# Substitutions in a minibinder against a DUF1573 protein

The target is a DUF1573 domain-containing protein from Bacteroidota.

Target sequence: MKRFFLLLLLASATTFGLQAQTPAAAAPAATTEVDADGPQMTFEAVEVDYGTIAQDSEPFRVFKFTNTGSEPALILNARGSCGCTVPSYSKAPVAPGESSEIKVRYDTHRIGQFRKRVTLTTNVPGDPIVLTIKGKVEPKAAEPAAVPAGEDGMFKSGGK

Starting binder: PSLEELVERAFARRSRSMRERFKAEIREFRRRYGELYEQIREFVLEYIRENGGKITAEAIIDGFREAAYQTGDREAQFLLVRMAAIIKNDPNN

Folding the sequences together gives this model.
């Protein structure tokens, strides 16, 4: 009977309401919550809506976060839910009070509604962080036809 | 070369107190996680070879991140991230 409680990890869980992400309003940039224990990532938003966009529109959106903890925060890996959703992020740690971002590229050539996730593996305790992108890609609106092939072939027979 | 030597060269223009703090963390890490230390060392050496043989802070930081991603040990992860942060956030950099 040596049932010691090594389960008192609660000392590290003395995090008080500091885990709250800044309310949806514009987060006050970089107010460091220095009494948070360990690394913490507070995102301005965990969902980004592209809205209704034309095919091949600007594919990048960003998720901004601040390290509101007391230790460096690091994104260890990021994975999109499909090959159509490609995250990129700084491989360097983010110091307490510093901000950084994750840039997500969605393949806006794909027509239709979408809702995709990016799962972050980080050094922040707890479950992986899930970011969501959504929107709708529509065919390009009535774009003027390219010069007809009979004129000067904006696309010769290898064109598309 | 040891990971300490690689980092010493990457820190050549950094303060002495930061270099000593970093070396102390590397020694503790090697003492506790010798196999993981060797994996990081091999990764960084291979990365340097693939990138023209230049020892850079970025290569070392990326090595620490990858090791922190692959470990299942939260304490090792914490140490690796702290080491990477020391390299990245030197105010004299």

Every structure and outcome here is computed, not measured.

## F78Y

Binder F78, on helix 5, rests against target E71. What does adding a hydroxyl do? It is expected to help, and this variant becomes the template, the design that further substitutions build on. Y78 only grazes E71, but the binder shifts and its D62 meets target K91. The gain may come from that repositioning.

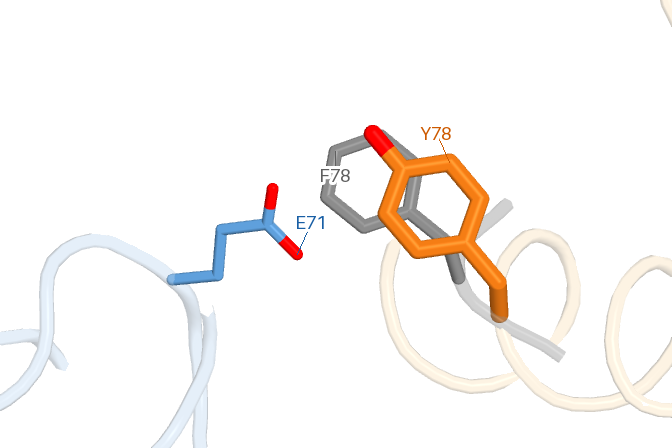
F78Y near target E71, with the old binder overlaid on the new pose (old side chain gray, new orange, target residues blue). Each close-up shows one of several predicted models, with close polar atoms joined by dashes; the description keeps to bonds found in a majority of the models.

## F43V+R65Q

Binder F43, on helix 3, has no lasting target contact, while R65, on helix 4, lies against target L74, L76 and K91 and hydrogen-bonds to the L76 backbone. How do valine and glutamine compare? By the model, the pair is far less likely to bind. No reliable binding arrangement emerges. Glutamine may lack arginine's reach, though F43V could also disturb the fold.

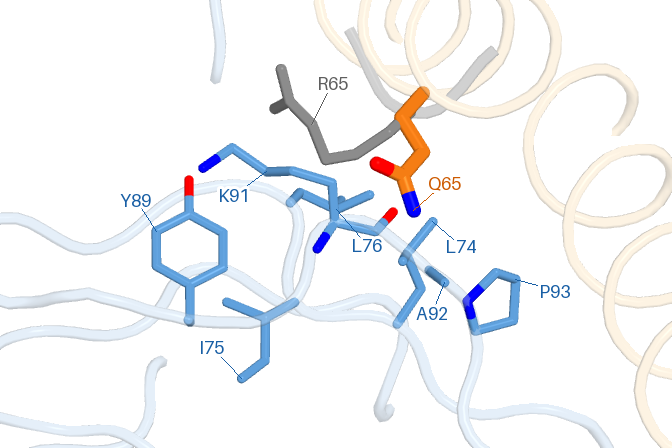
R65Q overlaid on the template's pose, near target L74, L76 and K91.

## D62E+R65A

What if binder D62, touching target K91, lengthens to glutamate while R65, bonded to the target backbone, shrinks to alanine? Binding is predicted to diminish sharply, and the model cannot place the binder with confidence. Losing arginine is again a plausible cause, but is not tested alone.

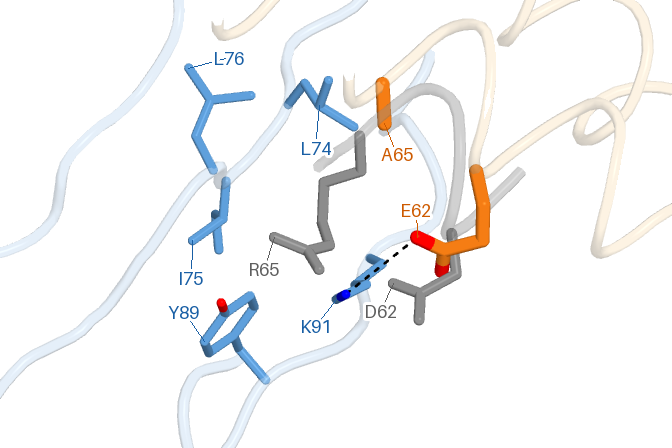
D62E+R65A near target L74, L76 and K91.

## Y78R

Binder Y78 only brushes target E71. Does a positive charge here matter? The score is about level, so the template keeps tyrosine. R78 forms a salt bridge with E71 and the pose moves. The cost of drawing both charges away from water may offset their attraction.

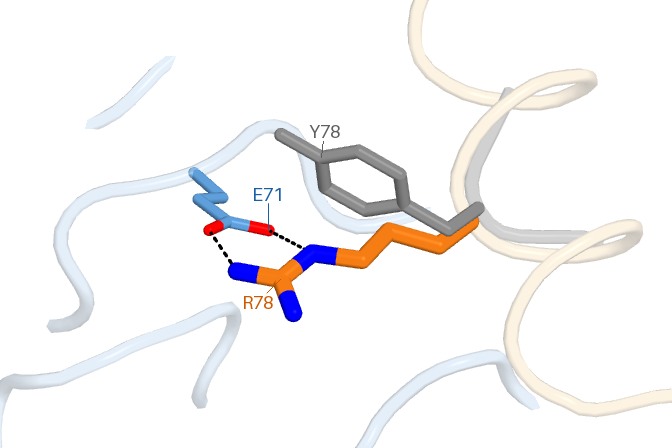
Y78R beside target E71.

## E42W

Binder E42, on helix 3, makes no consistent contact with the target. What follows when it becomes tryptophan? The substitution is expected to reduce affinity greatly, and no dependable complex is predicted. The contacts do not explain this, although a bulky ring might upset the binder's own helices.

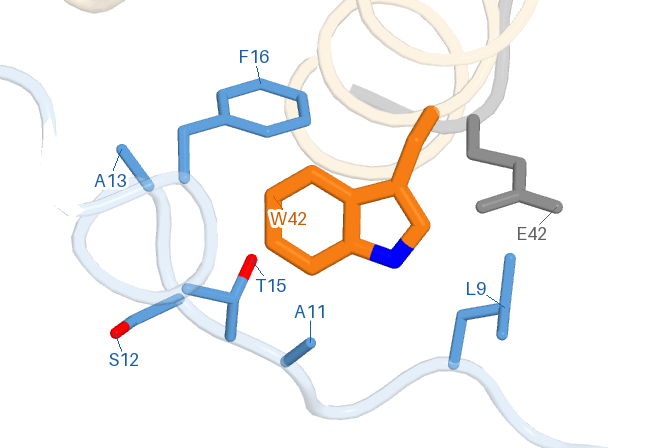
E42W overlaid on the template's pose, with target L9, S12 and F16.

## K23L+A84L

Binder K23, on helix 2, has no steady partner on the target, and A84, on helix 5, touches target P93. How does leucine at both positions fare? The pair is predicted to boost binding and becomes the template.

L23 still lacks a partner, and L84 stays on P93. As the pose shifts, binder D62 forms a salt bridge with target K91, and binder R65 adds hydrogen bonds to the backbones of target I75 and K91. Binder I61 and R65 stop packing against target A92 and L76, respectively. Leucine may fit the proline ring better, but neither substitution is isolated.

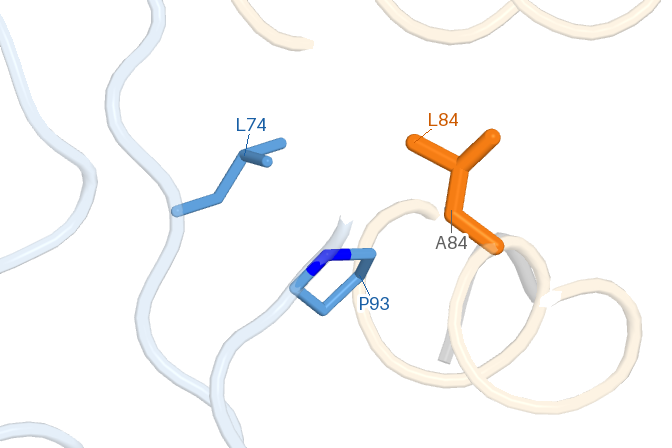
A84L beside target L74 and P93.

## E58F+R74K

Binder E58, on helix 4, pairs with the charge of target K91, and binder R74, on helix 5, leans on target P125. What happens with phenylalanine and lysine, respectively? The variant is far inferior by the score, with no convincing pose. Phenylalanine cannot form the salt bridge and lysine lacks arginine's flat packing surface, so either could be responsible.

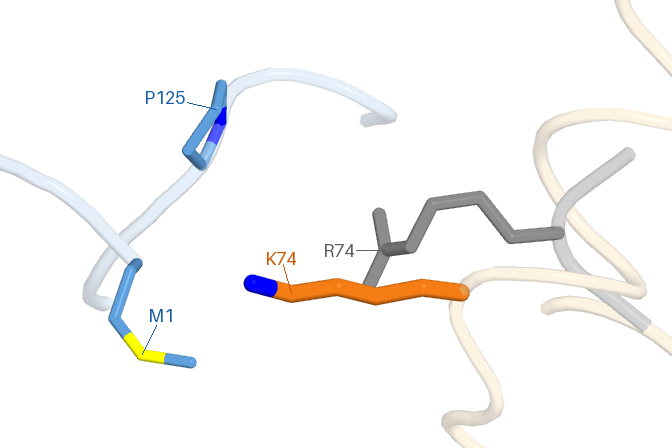
R74K with target M1 and P125.

## R82K+L84F

On helix 5, binder R82 forms a salt bridge with target E71 and touches P72, while binder L84 sits on target P93. What do lysine at 82 and phenylalanine at 84 bring? They are expected to hurt badly. K82 makes no stable contact, and F84 reaches target L74 as well as P93. Binder Y69 gains a hydrogen bond to target N77, but binder R65 loses its bond to the target L76 backbone. The lost bridge, crowding by the ring, or both may be at work.

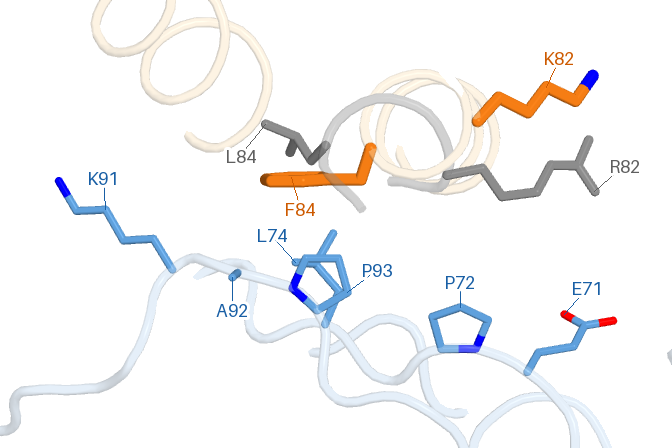
R82K+L84F near target E71, P72, L74 and P93.

## R65Y+R82F

Binder R65 bonds to the backbones of target I75, L76 and K91, and binder R82 engages target E71 and P72. How do aromatic rings serve in their place? Affinity is expected to fall steeply, and the binder finds no well-defined placement. Tyrosine probably cannot reproduce arginine's spread of hydrogen bonds, though R82F may contribute.

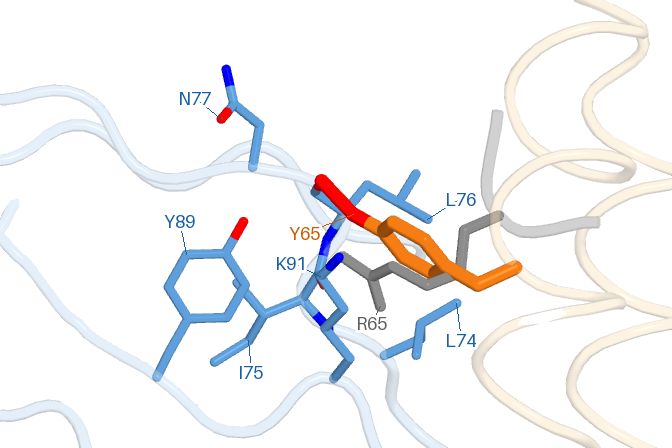
R65Y near target I75, L76 and K91.

## V81F

Binder V81, on helix 5, nestles among target P72, L74, P93 and N123. What does a larger hydrophobic side chain do here? The model makes the phenylalanine variant much less likely to bind and gives no trustworthy pose. The site seems to have room for valine but not for a ring.

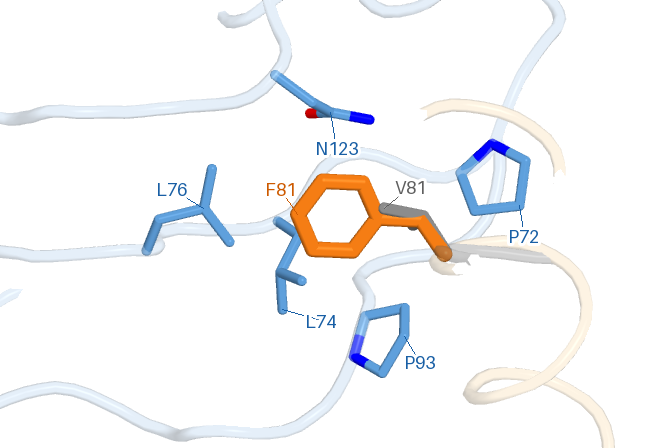
V81F overlaid on the template's pose, among target P72, L74, P93 and N123.

## Y78R+A85M

Binder Y78 now touches target P39, and binder A85, also on helix 5, meets target P72 and P93. What comes of arginine at 78 with methionine at 85? The pair is superior by the score and becomes the template.

R78 lies against target E71 in a salt bridge, while M85 keeps both prolines and reaches target A95. Binder K88 gains packing with target P93, and binder R82 leaves target P72. Since Y78R alone is neutral on the earlier template, methionine's nonpolar reach is the likelier cause, though the two may cooperate.

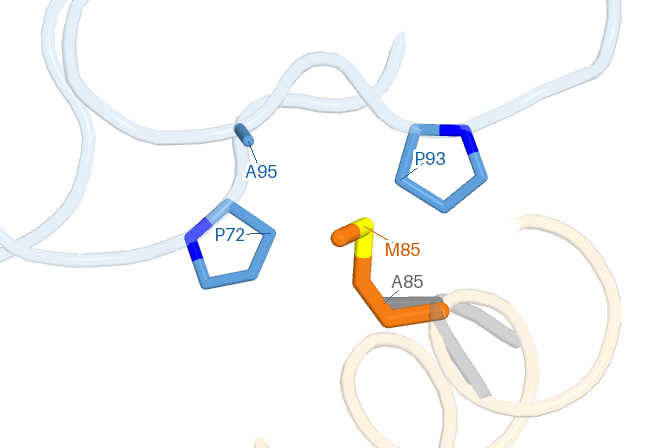
A85M beside target P72, P93 and A95.

## Y69L

Binder Y69, on helix 4, covers target L76 and T121. How does leucine compare? It is predicted to diminish binding. L69 keeps both contacts and adds target N77, yet binder E58 and D62 lose their salt bridges to target K91, and binder R65 its bond to the target L76 backbone. Tyrosine may hold helix 4 where these polar contacts can form.

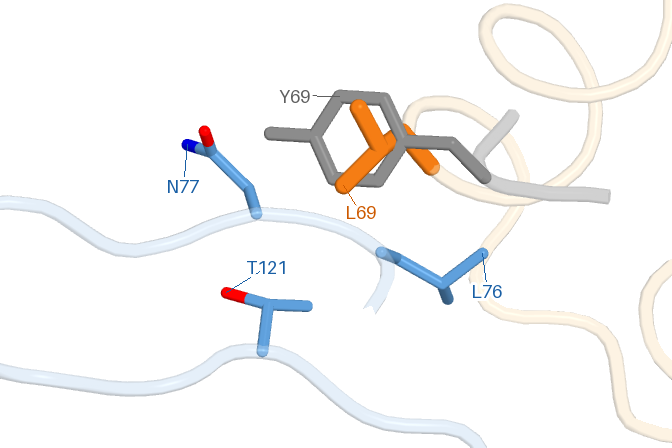
Y69L beside target L76, N77 and T121.

## Y69F+R78V

What if binder Y69, on target L76 and T121, sheds only its hydroxyl while binder R78, paired with target E71, becomes valine? This is expected to hurt. F69 packs as tyrosine does, but V78 scarcely reaches E71. Binder E58 loses its bridge to target K91, and binder R65 its bond to target L76. The missing hydroxyl or the missing charge could account for the decline.

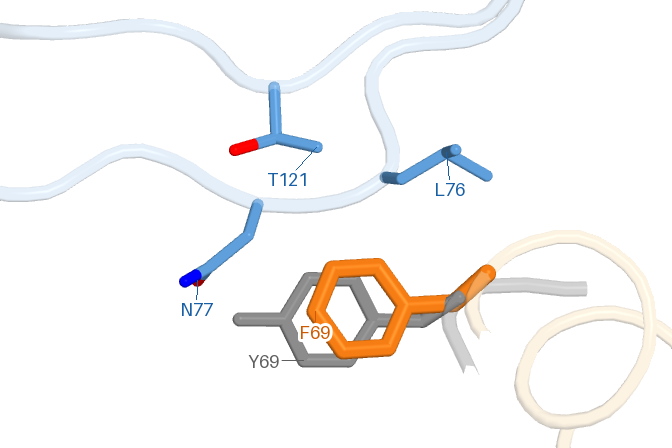
Y69F beside target L76, N77 and T121.

## D62E

Binder D62 forms a salt bridge with target K91. Does one extra methylene make a difference? Glutamate is inferior by the score. It keeps the bridge and packs against K91, but binder E58 loses its own bridge, and binder R65 its bond to target L76. Despite new contacts nearby, the shorter aspartate seems to suit this network better.

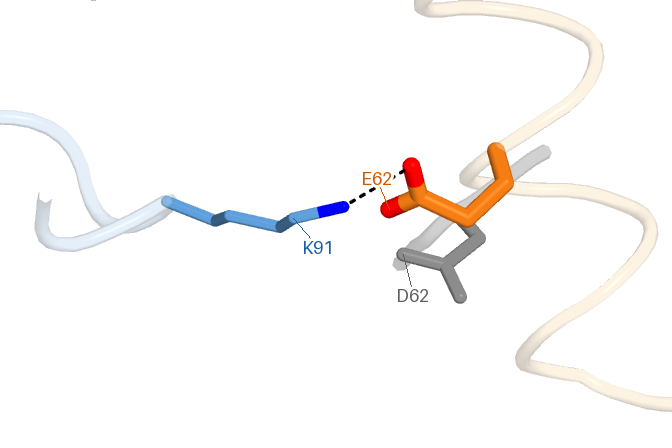
D62E beside target K91.

## R82S+K88R

Binder R82 now has no regular target contact. Binder K88, on helix 5, touches target A92 and P93, hydrogen-bonds to the P93 backbone and pairs with target E98. What changes with serine at 82 and arginine at 88? Predicted binding is essentially unchanged, and the template stays. S82 remains uninvolved, while R88 loses the packing but keeps both polar contacts, which may be what matters here.

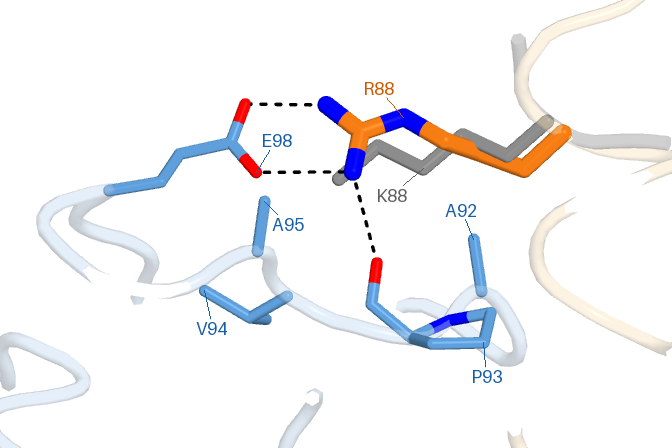
K88R near target A92, P93 and E98.

## R78E+L84F

Binder R78 pairs with target E71, and binder L84 rests on target P93. How does glutamate at 78 combine with phenylalanine at 84? The pair is expected to reduce affinity severely. E78 loses steady contact, plausibly repelled by E71. F84 spreads over target K91, A92 and P93, while binder E58 loses its salt bridge and binder K88 its backbone bond. Both variants containing F84 score poorly, suggesting crowding, but neither isolates it.

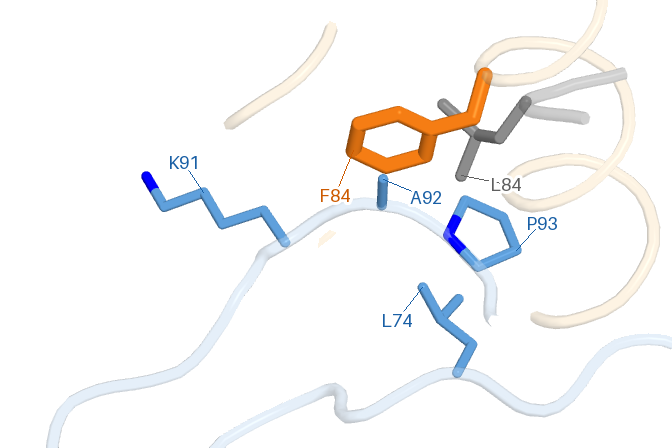
L84F near target L74, K91, A92 and P93.

## What this target wants from a binder

The best design carries K23L+F78R+A84L+A85M relative to the start. By the model it is far more likely to bind, and its interface is predicted with confidence.

Final binder: PSLEELVERAFARRSRSMRERFLAEIREFRRRYGELYEQIREFVLEYIRENGGKITAEAIIDGFREAAYQTGDREAQRLLVRMLMIIKNDPNN

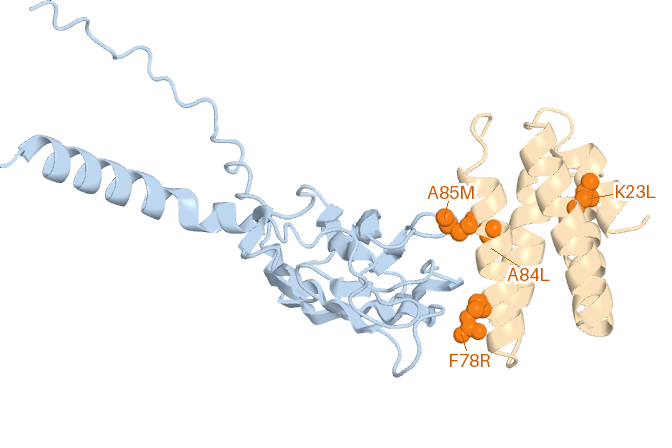
The final complex, with the target pale blue, the binder pale orange and side chains that differ from the start as orange spheres.

On binder helix 4, the predictions favor arginine at 65 to bond with the target backbone, glutamate at 58 and the shorter aspartate at 62 to share target K91, and tyrosine at 69 over target L76 and T121.

On helix 5, they favor nonpolar side chains sized to the patch around target P72 and P93: valine at 81, leucine at 84 and methionine at 85. Positive residues flank these, with arginine at 74 on target P125, arginine at 78 facing target E71, and lysine or arginine at 88 facing target E98. Tyrosine at 78 scores about as well on an earlier template.

The predictions disfavor phenylalanine at 81, leucine at 69, glutamate at 62 and tryptophan at 42. On the weaker evidence of paired substitutions, they also argue against replacing binder R65, placing a ring at 84 or putting a negative charge at 78.